Scientist: The target is a bacterial S-adenosylmethionine tRNA ribosyltransferase, or possibly one domain of it. The binder is an antibody Fv with a heavy chain (HC) and a light chain (LC).

Target: MDGGARLEQAIGELLDLRRPGTTICPSEAARRVDPAEWRELMPAARAAAGRLAAAGQVEVTQGGVVVDVATARGPVRIRRPEG

Starting design: VH: EVQLVESGGGLVQPGGSLRLSCAASGFTFSRFAMNWVRQAPGKGLEWVGEIKNKANGYTTHYAESVKGRFTISRDDSKNSLYLQMNSLKTEDTAVYYCARLTIWRKYRGGEIRWFDPWGQGTTVTVSS VL: DIVMTQTPLSLSVTPGQPASISCKSSQSLVDSGGGTDLNWVLQKPGQSPQRLIYEVSIRASGVPDRFSGSGSGTDFTLKISRVEAEDVGVYYCMQLLSPPTFGQGTKLEIK

Modelled complex:
């Protein structure tokens, strides 16, 4: 499984474990995939969140507002879309 | 805050009509299916009907007890849900709640569905 | 329609004692993805309904851990380990598979 697909899986799995309405950060997915070298995975984890968002499977937010992870500056949160 | 507020209840004679409204705030109304639930005095909860969200074509479904007499509609530009009640019967006497259907789709299949929030309710009395 | 049957319909409980409410559905509440669509709702006196537990056992935000849900398939239970005065009200089980249906309600009172 390539690293991007593994990070997407980690995001999905982490959100499934959380109560509805909660968020995770990309570092949680990175740590799930590689606890020792997770910082090296951060750009890939943000990209994985972006691919899931483009597929409609998550939303990426800052301060509760949906953002595009490709252009957002600073920390982001990841949540399931409601509807 | 996420909020639903019903209005339009009142006293009406059998055979009459009444229109209820539900004003939504604090969330993107067009993304959610909406429901009406009623509660007759001293009785339990009874589902009245639903209207699907924009993505699902605004289709409607009704409990058999109200089918043909009640019509659910919505206006996403006004964040509002409506219940048109015609040919009212004394059995329609109840507190009417609007409720938002929230669906959380898991990555590994399956859905979690619940009603949240509920409005505070509006009272309809059908009496001679 | 899926019929939801609650027992008992009324409970009178001494504060600090446990309470248990049963809910049985006329057919399985397991959806195509393997989740189980069983919710518990509480209606306190003079208030609108509020969510309590969803997906059989997940407590809604703000619900004390003395509330627990369990069960599978068609048989479900809500337990309160130590009833408090604020727990009075009517408890409903419900399902949202299609069309939505509710149990008859269980009225919990303090004696």

Where does the antibody sit?

Colleague: Its site spans the target's helix around G12 and D16, the loop holding R19 and P20, strand residue E59, and the tail from R80 to G83. Numbering is sequential along each chain, with no antibody scheme. Every structure and effect here is computed, with outcomes resting on a rating of the predicted interface rather than on measurement.

Scientist: Which way does Y to E at HC position 107 shift affinity?

Colleague: Downward, by prediction. In the third HC binding loop, CDR-H3, Y107 rests against target Q9 and G12 and makes a backbone hydrogen bond to D16. Glutamate yields no reliable pose. It removes the ring and brings negative charge toward an acidic helix, and either could hurt. The starting sequence remains our working design.

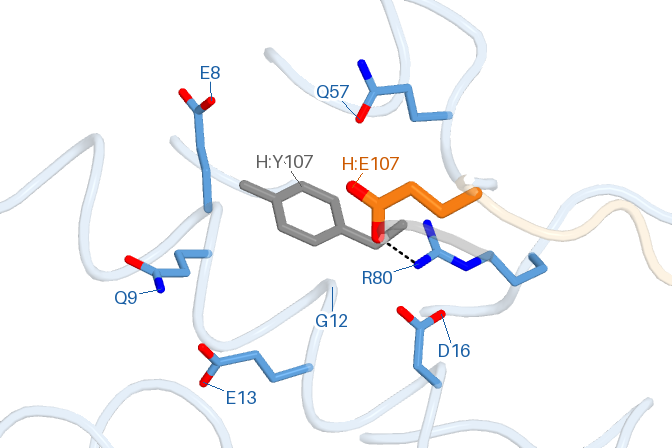
Y to E at HC position 107, with the old side chain gray, the new one orange, and target residues including Q9, G12 and D16 blue. These views use one predicted model apiece and draw its polar contacts as dashes; the text goes by what most predictions agree on, which may be fewer bonds.

Scientist: What's the verdict on R to N at HC position 100?

Colleague: Unfavorable: predicted binding is much weaker. HC R100, in CDR-H3, only grazes target E82, and the variant cannot be placed with confidence. So light a contact doesn't explain the loss, though arginine may support the loop's shape or offset nearby negative charge.

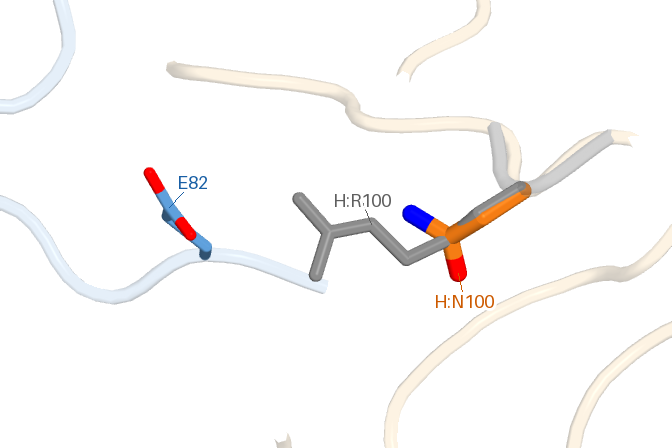
R to N at HC position 100, overlaid on the earlier design's pose near target E82.

Scientist: Does R to S at LC position 59 weaken binding?

Colleague: No, modelled binding looks unaffected. LC R59, in CDR-L2, sits near the similarly charged target R19. Serine removes that pairing and makes a backbone hydrogen bond to R19, while HC W104 gains contact with target E82. These apparent gains bring no clear benefit, so arginine stays.

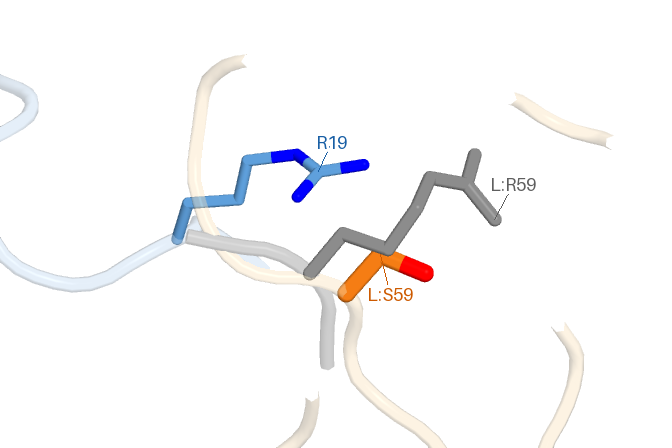
R to S at LC position 59, beside target R19.

Scientist: True or false: W to R at HC position 104 binds less tightly than the working design.

Colleague: True, it is predicted to. HC W104, in CDR-H3, lies against target P20 and R80, whereas arginine gives no dependable pose. It probably sacrifices the broad ring's packing and puts positive charge beside R80.

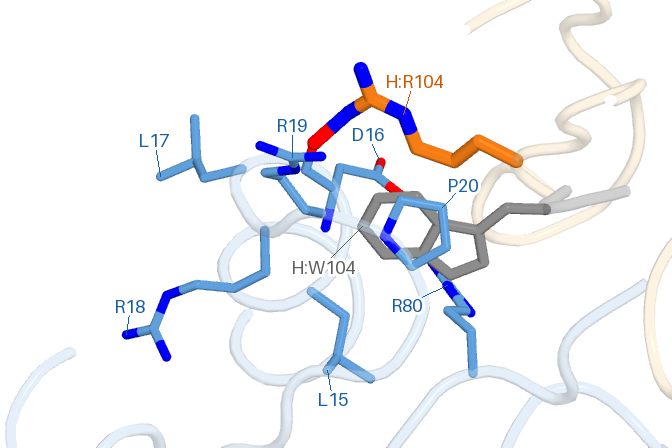
W to R at HC position 104, with target D16, P20 and R80.

Scientist: What consequence does Y to R at HC position 107 have?

Colleague: Computed binding becomes weaker. Tyrosine's fit against target Q9 and G12 gives way to an uncertain placement. Since both charges fare poorly here, the helix seems to prefer a ring even to a complementary charge.

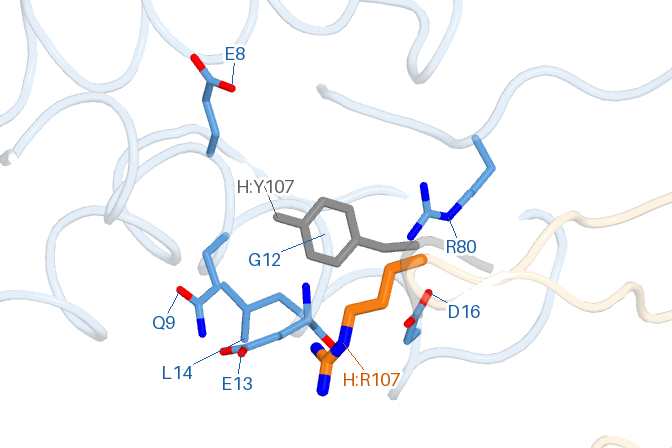
Y to R at HC position 107, overlaid on the earlier design's pose near target G12, E13 and D16.

Scientist: Is Y to F at HC position 107 an upgrade?

Colleague: Yes, a predicted upgrade, and it enters the working design. Phenylalanine keeps the packing against target G12 and the backbone hydrogen bond to D16, but leaves Q9. This suggests that the ring does the useful work, while tyrosine's hydroxyl may cost more to pull out of water than it repays.

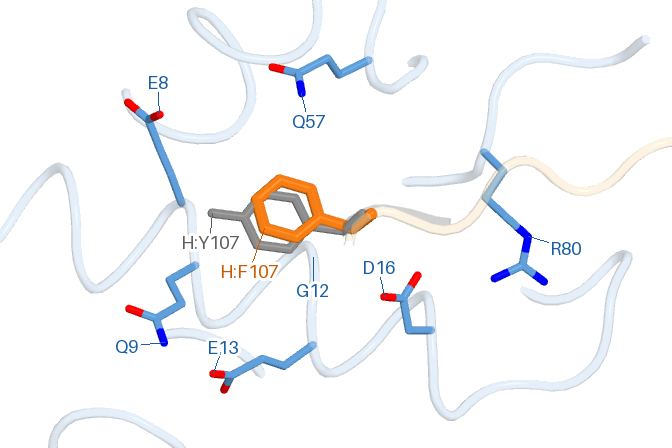
Y to F at HC position 107, facing target Q9, G12 and D16.

Scientist: Predict how W to D at HC position 104 shifts affinity.

Colleague: Downward; affinity is expected to drop. Tryptophan now touches target D16, P20 and R80. Aspartate keeps P20 and R80 and forms a salt bridge with the latter, while LC R59 gains a backbone hydrogen bond to target R19. But the D16 contact goes, and the new bonds apparently cannot replace a large aromatic surface.

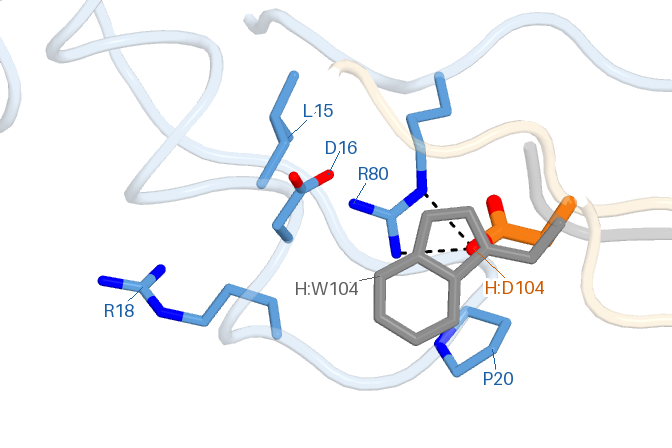
W to D at HC position 104, among target D16, P20 and R80.

Scientist: What's the verdict on R to K at HC position 108?

Colleague: Indifferent: no real change in predicted binding. This CDR-H3 arginine forms a salt bridge with target E13 in the starting design, but in the working design it has just its backbone hydrogen bond to D16. Lysine preserves both that bond and the charge. Arginine stays.

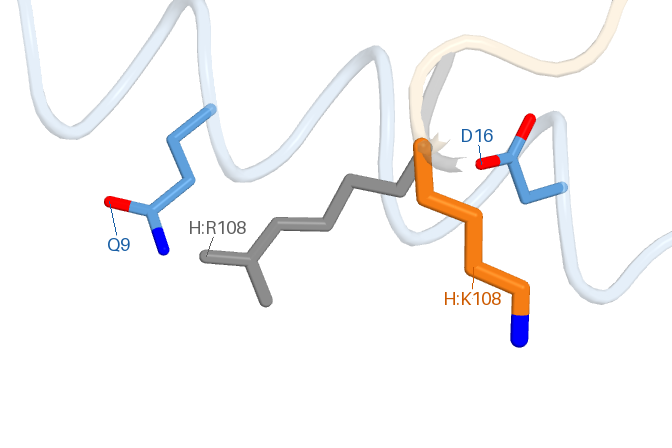
R to K at HC position 108, near target Q9 and D16.

Scientist: Does R to S at HC position 108 weaken binding?

Colleague: No, it strengthens predicted binding and is carried forward. Serine keeps the backbone hydrogen bond to target D16 and adds a side-chain bond to it. Its short hydroxyl group seems better placed for that carboxylate than the distant charge of arginine or lysine.

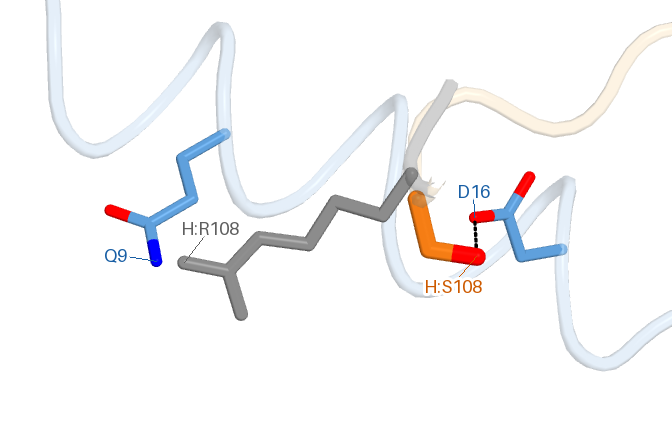
R to S at HC position 108, near target Q9 and D16.

Scientist: True or false: F to K at HC position 32 loosens binding.

Colleague: True, and the predicted loss is large. HC F32, in CDR-H1, lies against target E82 and G83, but the lysine variant has no trustworthy pose. Although a positive charge might seem to suit E82, the tail probably needs the ring's flat surface.

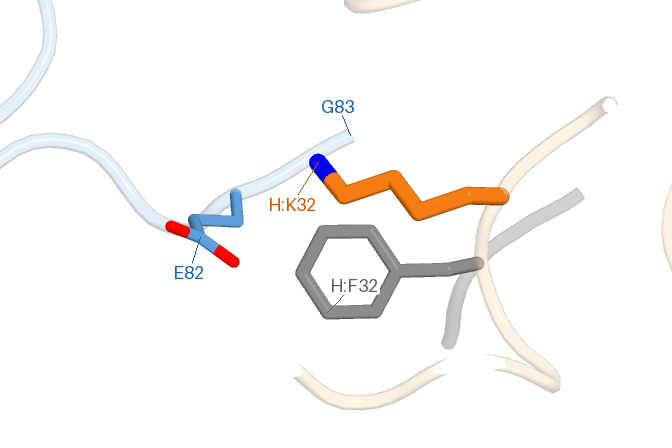
F to K at HC position 32, beside target E82 and G83.

Scientist: What does R to T at HC position 105 do to binding?

Colleague: It becomes weaker in the prediction. This CDR-H3 arginine only brushes target R80 in the working design, while threonine makes a backbone hydrogen bond to it. The contacts don't account for the decline.

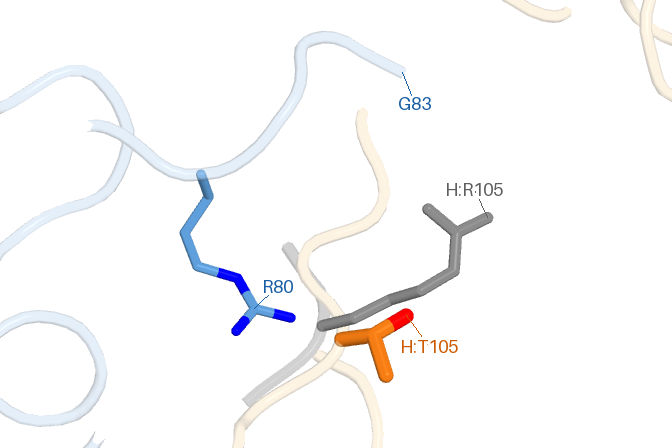
R to T at HC position 105, with target R80 and G83.

Scientist: Is F to V at HC position 32 an upgrade?

Colleague: No, it's a steep predicted downgrade. Where phenylalanine covers target E82 and G83, valine leaves the pose unresolved. Being hydrophobic appears insufficient without the ring's reach and shape.

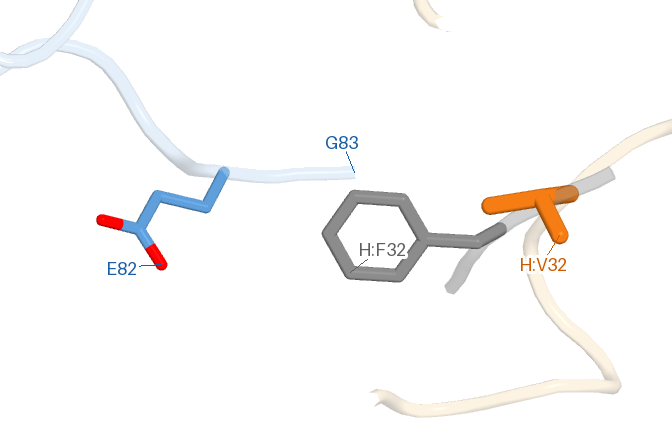
F to V at HC position 32, beside target E82 and G83.

Scientist: Which way does R to N at HC position 31 move affinity?

Colleague: Neither way; predicted affinity is about the same. This CDR-H1 arginine forms a salt bridge with target E59 and leans on E82, whereas asparagine merely skims E82 and G83. The contacts don't show why that loss is tolerated. The working design keeps arginine.

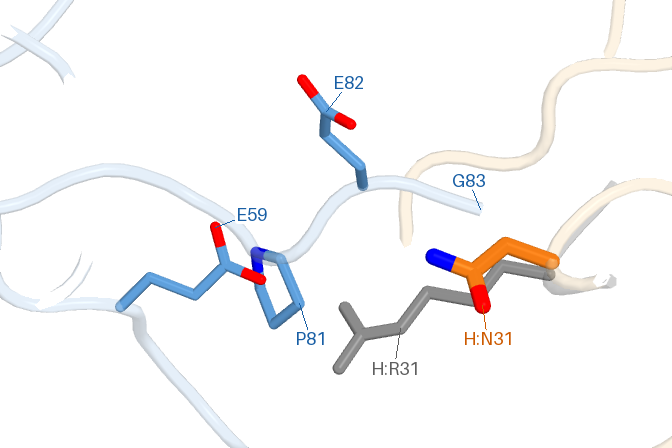
R to N at HC position 31, with target E59, E82 and G83.

Scientist: What's the verdict on Y to K at LC position 54?

Colleague: Unfavorable: computed binding is far weaker. LC Y54 is a framework residue, yet it rests on target P20, and lysine gives no reliable placement. Aromatic rings pack well against proline, and lysine may also be repelled by the neighboring target arginines.

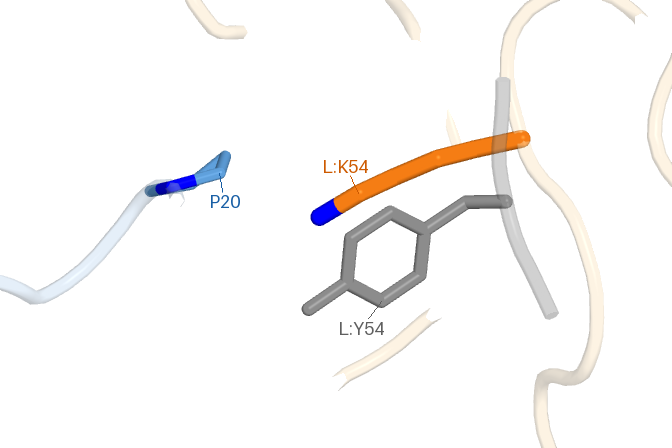
Y to K at LC position 54, next to target P20.

Scientist: Does F to Y at HC position 32 weaken binding?

Colleague: No, it is predicted to strengthen it, so tyrosine joins the working design. The ring still covers target E82 and G83, and now there is a hydrogen bond to E82. Elsewhere, HC F107 gains packing against target L15 and D16. The hydroxyl plausibly helps by adding a polar bond without giving up the ring.

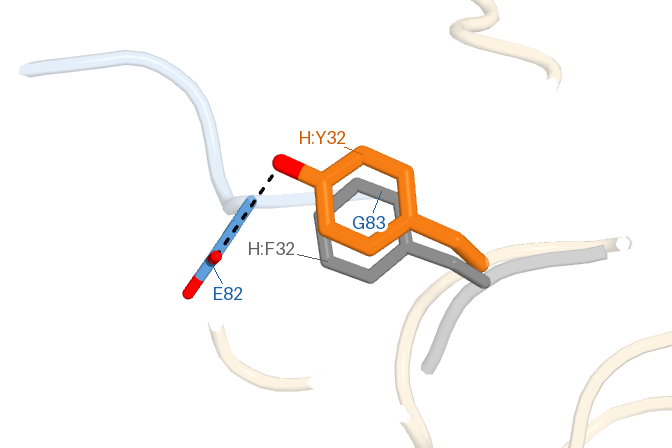
F to Y at HC position 32, beside target E82 and G83.

Scientist: True or false: R to N at HC position 31, made in this working design, binds less tightly.

Colleague: True, according to the prediction. Both residues hydrogen-bond to the backbone of target E82, but asparagine loses the salt bridge with E59, and HC F107 loses its packing against target D16. A change tolerated beside HC F32 is costly beside Y32, perhaps because the neighbors now position the tail together. Arginine stays.

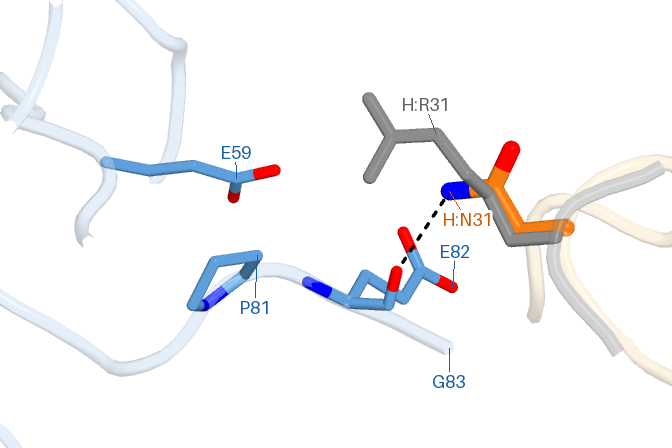
R to N at HC position 31, with target E59, P81 and E82.

Scientist: Which design comes out best overall?

Colleague: The one carrying Y to F at position 107, R to S at position 108 and F to Y at position 32, all in HC. Its predicted binding is far better than the start's, and its interface is modelled with confidence.

Final design: VH: EVQLVESGGGLVQPGGSLRLSCAASGFTFSRYAMNWVRQAPGKGLEWVGEIKNKANGYTTHYAESVKGRFTISRDDSKNSLYLQMNSLKTEDTAVYYCARLTIWRKFSGGEIRWFDPWGQGTTVTVSS VL: DIVMTQTPLSLSVTPGQPASISCKSSQSLVDSGGGTDLNWVLQKPGQSPQRLIYEVSIRASGVPDRFSGSGSGTDFTLKISRVEAEDVGVYYCMQLLSPPTFGQGTKLEIK

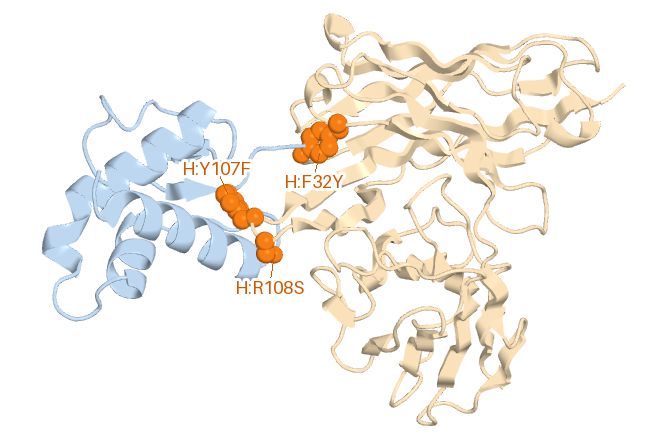
The whole final complex, with the target pale blue, the binder pale orange, and the changed side chains HC Y32, F107 and S108 as orange spheres.

Scientist: So what does this target want from a binder?

Colleague: The predictions favor aromatic packing supported by well-placed hydrogen bonds. HC F107 lays a plain ring against target G12, L15, D16, Q57 and V58. HC W104 spans target D16, P20 and R80, with LC Y54 and the untested HC W114 also meeting P20. Hydroxyls suit the target's acids: a small serine at HC 108 for D16, and tyrosine at HC 32 for E82.

They also favor keeping HC R31 for its salt bridge with target E59, along with HC R100 and R105, whose value the contacts don't explain. LC 59 appears more forgiving. What they disfavor is shrinking the ring at HC 32 to a small hydrophobic group, or trading an interface ring for a charged side chain, even when an opposite charge lies nearby.